Q: A tryptophan sits on one of the helices that form the binding site of this target, a PqqD family protein from Pseudonocardiaceae. What does a nanobody need in order to fit there?

The target sequence is: MRVRLEQPLTAEVDAEGRLMLIVPGTGASFRFEAEHTGMWIALRRHGGRLDEASRALARRWDVELSAVREDLGRWVSHLCAIGLAHLD

The starting nanobody is: EVQLLESGGGEVQPGGSLRLSCAASGFIFRISAMSWYRQAPGKQREWVSVIDSDGGTNYAESVKGRFTISRDNAKNTLYLQMSSLRAEDTAVYYCAKIISAGVNNSNGANAYWGQGTLVTVKP

In silico complex, binder last:
Amino acid sequence: MRVRLEQPLTAEVDAEGRLMLIVPGTGASFRFEAEHTGMWIALRRHGGRLDEASRALARRWDVELSAVREDLGRWVSHLCAIGLAHLD
Amino acid sequence: EVQLLESGGGEVQPGGSLRLSCAASGFIFRISAMSWYRQAPGKQREWVSVIDSDGGTNYAESVKGRFTISRDNAKNTLYLQMSSLRAEDTAVYYCAKIISAGVNNSNGANAYWGQGTLVTVKP
């Protein structure tokens, strides 16, 4: 499965490493935590491919792949629920 | 399934101390930022403290110097050590895993919440 953005987003990271996603046309903004910065970077680096992003995060965080799939999947579901993304 | 279970609440005299615990499961605890919130009767839920995965902490001004947030990643447990308790600290305390803070800093942080533990500071 692959995560697709509904529209281009601006991503910013604050001094604490927390992610903010901004819709350029409206200026609407969504704030997340530092773990979501890692998830965002992995998704962007791997073209939104959930399996590749999950494997990269499992290596980076030194955690079981199945646990990463669950946590990343939950966050992606949240992005979809708030209208920022969808799954192919 | 994300599960958060708070414990350690009770009745205490002004100036007393309590230690709250939150047992966490169903997510990768050690990489997650974890927070405490509280809700007094008739009031909105308010943020109390946060601890990030690297151990960095921050506190609401009303509790600075009196409350200490900590975590034990081996036990998947979040703590709140409360000291110098006051009547205004009476509330249900909630453990939280925050997902998002909402659009343009609006209220209504989206999170997974525990059921809460009641702290009553006697008048």

A: We can compare each mutant with the parent sequence, meaning the best design so far. All structures and outcomes here are computed, and none has been confirmed by experiment. Numbering runs sequentially along each chain rather than following an antibody scheme, and replacements are always in the binder.

Q: What does I28R+I31R do in CDR1?

A: Ile28 lies against target Val63, Ala67, Val68 and Asp71, with a backbone hydrogen bond to Asp71, while Ile31 rests on target Trp61. The mutant scores far below the parent sequence and has no reliable bound position. Long, charged arginines probably suit this largely nonpolar patch poorly, though either could be responsible.

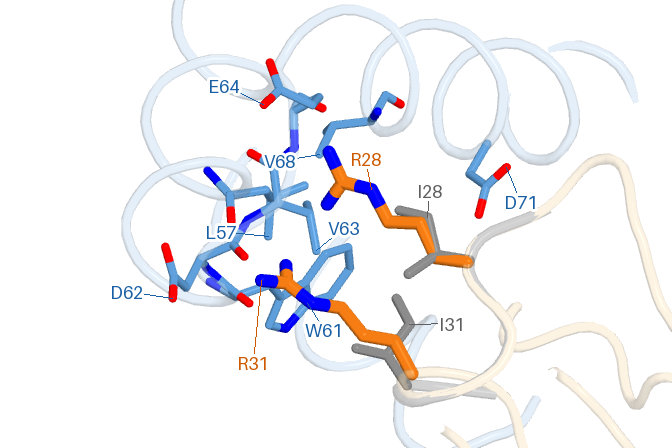
I28R+I31R is overlaid on the parent pose near target Trp61, Val63, Val68 and Asp71, with old side chains gray, new ones orange and target residues blue. Only one of the repeated predictions is pictured each time, with dashes for its possible hydrogen bonds; the description keeps to bonds found in a majority of the models.

Q: And R30W+Y112P?

A: Arg30 hydrogen-bonds to the backbone of target Trp61 and Asp62, and Tyr112 in CDR3 grazes target Arg74. Computed binding goes down sharply, leaving the pose uncertain. Tryptophan may fail to reproduce those bonds, or proline may distort the base of CDR3.

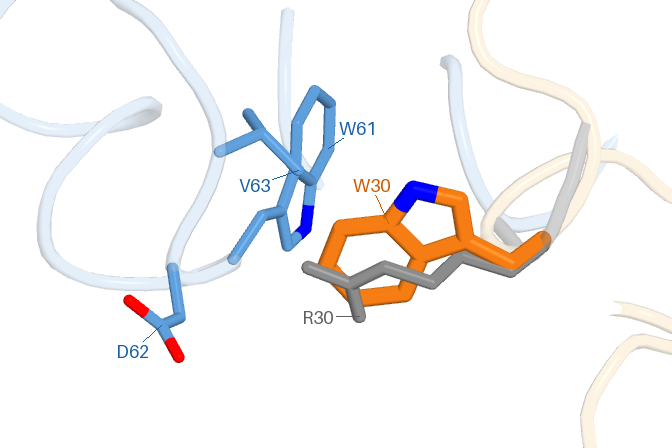
R30W is overlaid on the parent pose beside target Trp61, Asp62 and Val63.

Q: How does F27Y+I31T fare?

A: In CDR1, Phe27 lightly brushes target Asp71 and Arg74, and Ile31 meets target Trp61. The pair is predicted to be very damaging, and no dependable complex emerges. Both replacements add a hydroxyl, which might weaken nonpolar packing at the tryptophan or within the loop.

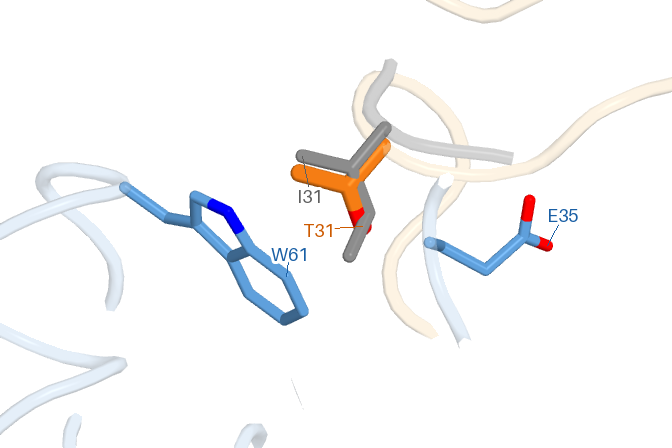
I31T is shown with target Glu35 and Trp61.

Q: What about A101I in CDR3?

A: Ala101 forms a backbone-to-backbone hydrogen bond with Arg31 on a target strand. This mutant is predicted to bind much more tightly and becomes the parent sequence. Ile101 keeps the bond, while binder Ser100 gains packing against target His78 and binder Val103 against target Ser29. Beta-branched side chains favor an extended backbone, so isoleucine plausibly steadies this stretch and seats its neighbors.

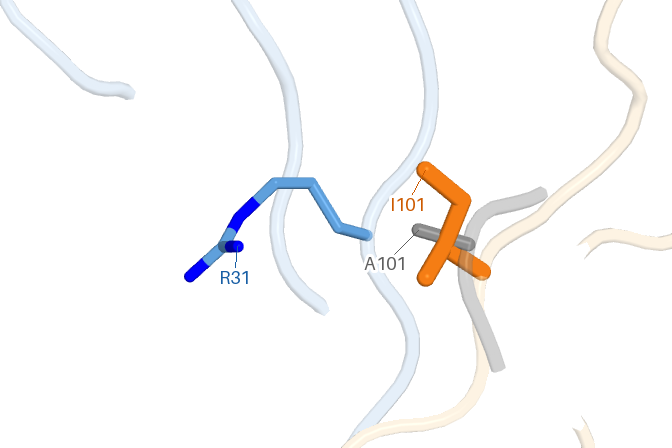
A101I is shown beside target Arg31.

Q: What happens with R30K+G102L?

A: Arg30 bonds to the backbone of target Trp61 and Asp62, whereas Gly102 hardly reaches target Ser29 and Phe30. Computed binding goes up, and both replacements carry forward. Lys30 preserves the hydrogen bonds, Leu102 settles against target Phe30, and binder Val103 now reaches target Met20. The added nonpolar contact is a likely reason, although neither replacement is tested alone.

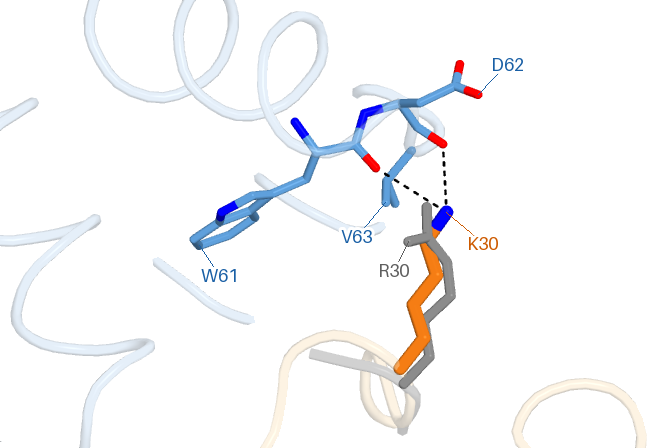
R30K is shown with target Trp61, Asp62 and Val63.

Q: Where does K97T+N104W land?

A: In CDR3, Lys97 makes a salt bridge with target Glu35, and Asn104 just skims target Gly27. The mutant scores far below the parent sequence, with no trustworthy pose. Threonine cannot supply the charge pair, which may explain the drop, but the bulky tryptophan could also interfere.

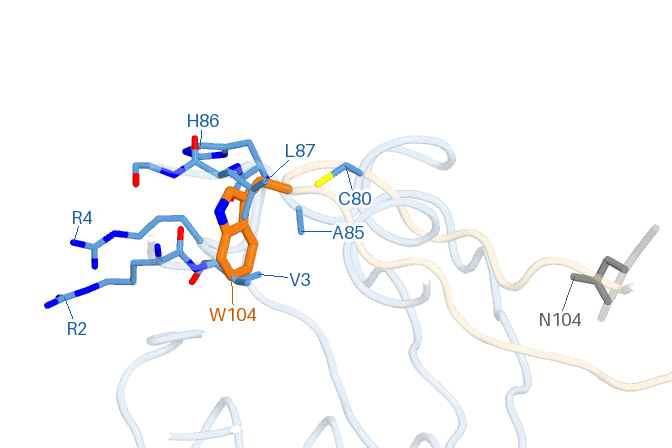
N104W is overlaid on the parent pose, with target residues including Arg2, Val3, His86 and Leu87.

Q: What is the effect of I28L+S100R?

A: Ile28 occupies the target patch around Val63 and Val68. Ser100 touches target Phe32 and His78, hydrogen-bonding to the histidine. The mutant is predicted to bind much more weakly. Leu28 keeps the old contacts and adds target Trp61, and Arg100 lies against target Phe30, Phe32 and Ile82 while still bonding to His78. However, binder Val103 loses a backbone bond with target Ser29, and binder Asn110 leaves target His78. Making room for arginine may displace CDR3, though leucine could share the blame.

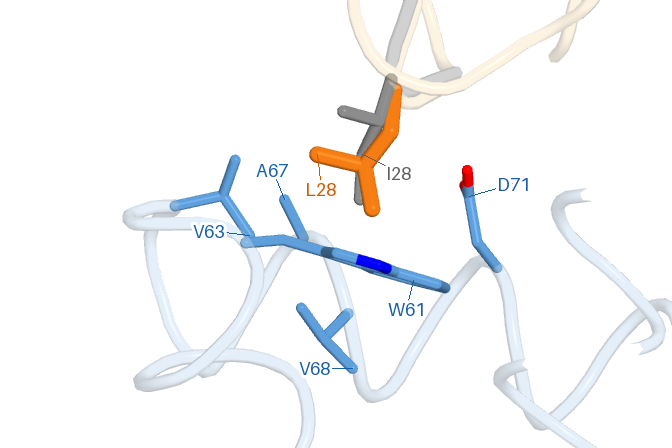
I28L is shown among target Trp61, Val63, Ala67, Val68 and Asp71.

Q: And N110L on its own?

A: Asn110 in CDR3 leans on target His78. The replacement is predicted to be damaging. Leu110 makes only glancing contact with that histidine, suggesting that a flat, polar amide fits here better than a branched hydrocarbon.

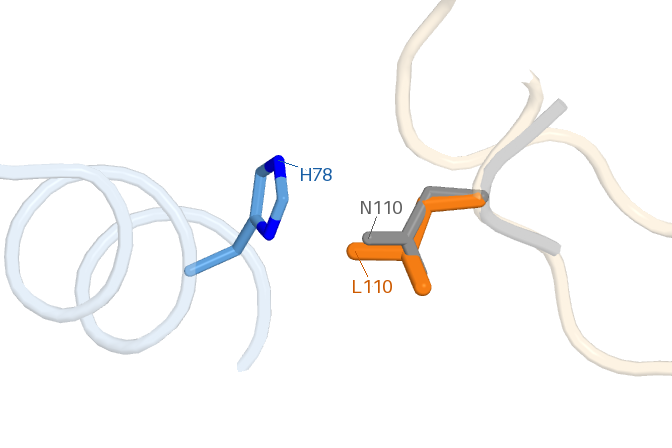
N110L is shown next to target His78.

Q: What comes of F27R+K30Q?

A: Phe27 sits at the fringe of target Asp71 and Arg74, and Lys30 bonds to the backbone of target Trp61 and Asp62. Computed binding goes down steeply, and the binder cannot be placed with confidence. Phenylalanine may support the shape of CDR1, or position 30 may need a positive charge facing the target's carbonyls.

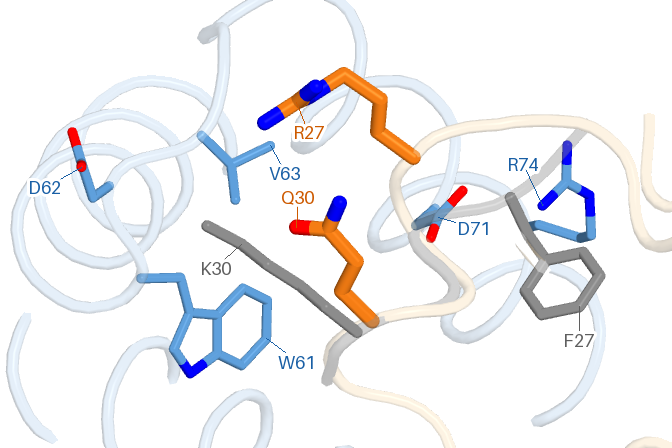
F27R+K30Q is overlaid on the parent pose near target Trp61, Asp62, Asp71 and Arg74.

Q: How about L102P+A109V in CDR3?

A: Leu102 contacts target Phe30, while Ala109 has no consistent target partner. The combination is predicted to be advantageous and becomes the parent sequence. Pro102 stays on target Phe30, now joined by binder Val103, and Val109 still lacks a steady contact. Both new residues restrict backbone motion, so either might help hold the loop in shape.

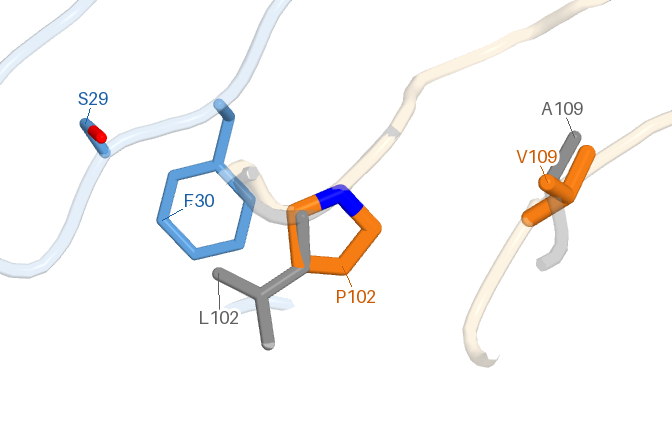
L102P+A109V is shown with target Ser29 and Phe30.

Q: What does A33I do?

A: Ala33 in CDR1 sits against target Glu33, and its backbone hydrogen-bonds to target Glu35. This mutant scores far below the parent sequence. Ile33 retains both interactions and adds target Ala34, so the contacts do not explain the loss. Crowding beside the glutamates is one possibility.

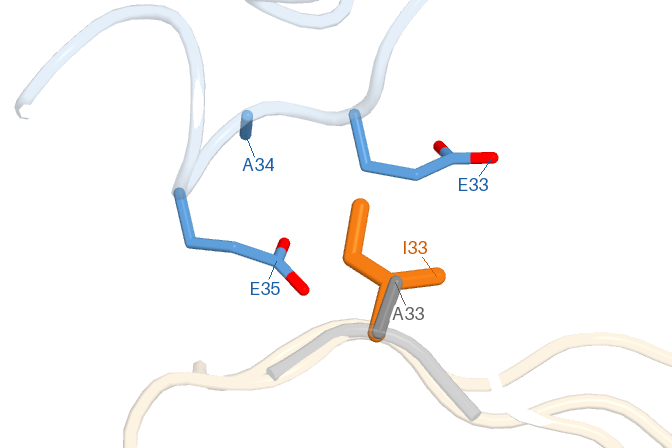
A33I is shown beside target Glu33, Ala34 and Glu35.

Q: And V50A in CDR2?

A: Val50 makes no lasting contact with the target. The replacement is predicted to be tolerated, with essentially no change, and is not carried forward. Ala50 has no steady partner either, which probably explains the indifference.

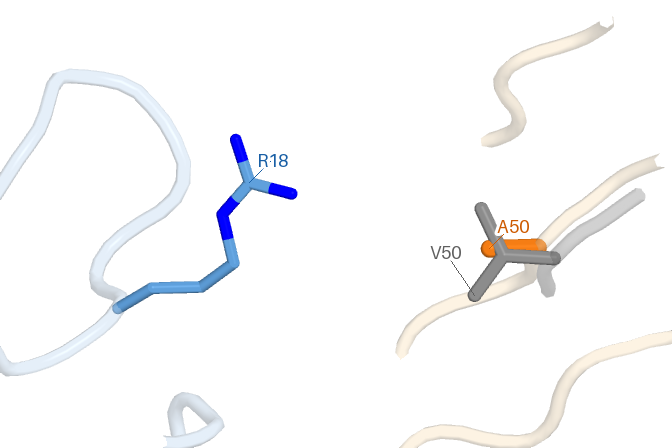
V50A is shown with target Arg18.

Q: How does G26D compare?

A: Gly26 in CDR1 hydrogen-bonds to target Arg74 through its backbone. Computed binding stays about level, and the parent sequence stands. Asp26 keeps that bond but forms no salt bridge, so its charge appears to add little.

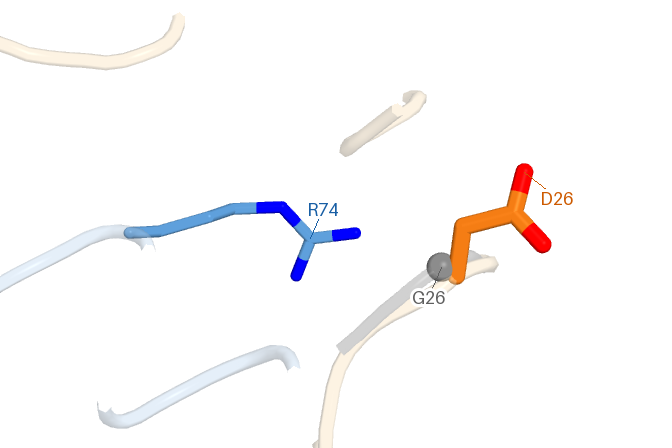
G26D is shown next to target Arg74.

Q: What about I101A+N107D?

A: Ile101 pairs with the backbone of target Arg31, and Asn107, also in CDR3, has no regular target contact. The mutant is predicted to bind more weakly. Ala101 keeps the pairing, Asp107 finds no stable partner, and binder Tyr112 gains contact with target Arg74. The decline fits the earlier advantage of isoleucine at 101, though Asp107 may contribute.

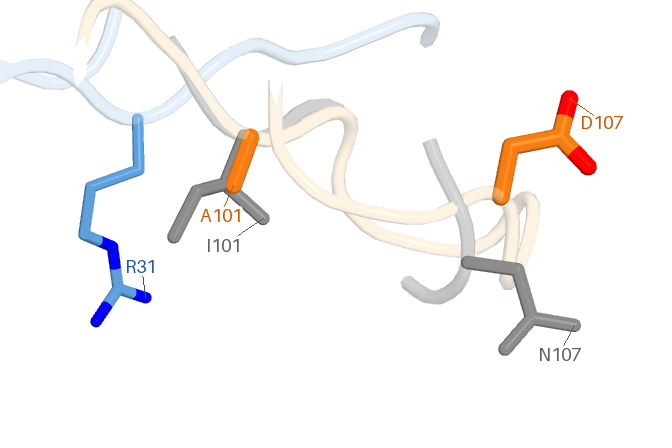
I101A+N107D is shown with target Arg31.

Q: What happens with P102I?

A: Pro102 rests on target Phe30. The mutant scores about level with the parent sequence, which is retained. Ile102 also meets that ring, and binder Ile101 gains packing against target Arg31 as binder Val103 loses target Phe30. These shifts may offset each other.

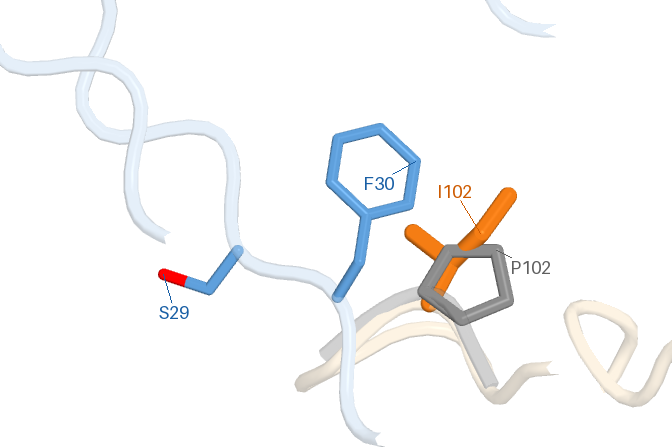
P102I is shown beside target Ser29 and Phe30.

Q: And P102H?

A: This replaces the same proline against target Phe30. Computed binding is about unchanged, so proline stays. His102 maintains the contact, although binder Val103 again loses its own with that ring. Proline's rigidity therefore seems dispensable, raising the possibility that Val109 contributes to the gain from L102P+A109V.

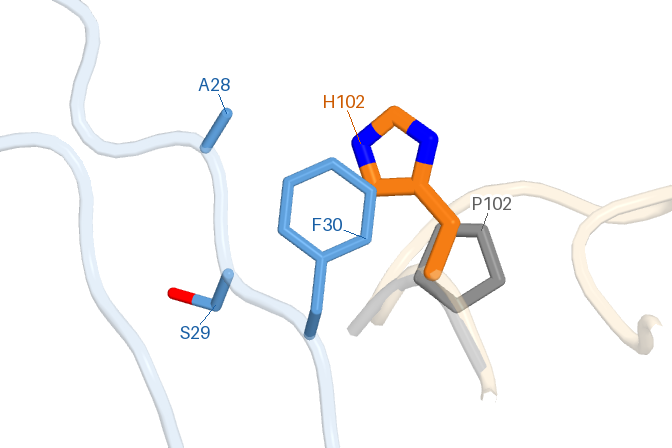
P102H is shown with target Ala28, Ser29 and Phe30.

Q: Which design ranks highest overall?

A: The one carrying R30K+A101I+G102P+A109V relative to the start. It scores far above the starting nanobody, and its interface is predicted with confidence.

Its sequence is: EVQLLESGGGEVQPGGSLRLSCAASGFIFKISAMSWYRQAPGKQREWVSVIDSDGGTNYAESVKGRFTISRDNAKNTLYLQMSSLRAEDTAVYYCAKIISIPVNNSNGVNAYWGQGTLVTVKP

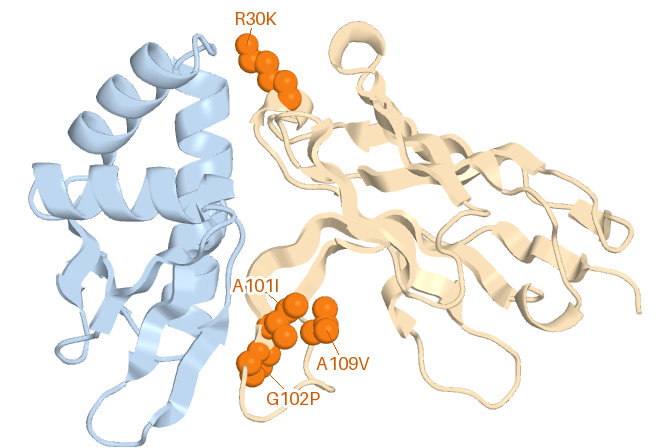
The whole complex shows the target in pale blue and the binder in pale orange, with side chains that differ from the start as orange spheres.

Q: So what does this target want from a binder?

A: The predictions favor a CDR3 whose backbone pairs with the target strand at Ser29 and Arg31. Isoleucine at binder position 101 is the clearest single gain, and Val103 adds nonpolar contact with target Met20 and Phe30. Position 102 also covers that phenylalanine, with proline, isoleucine and histidine serving about equally. Around target His78, the favored binder has Ile99, a small Ser100 and a polar Asn110, while Lys97 supplies a positive charge for target Glu35.

In CDR1, the predictions favor isoleucines at 28 and 31 against the nonpolar patch that includes target Trp61, lysine or arginine at 30 for the adjoining target backbone, and a small alanine at 33. The preferences at 28, 30, 31, 97 and 100 are tentative because they rest on paired replacements.

They argue against isoleucine at 33 and leucine at 110 and, less certainly, against added polarity at 27, 28 or 31, bulk at 100 and loss of charge at 30 or 97. A side chain that touches more of the target does not necessarily raise computed binding, especially when its neighbors lose their own contacts.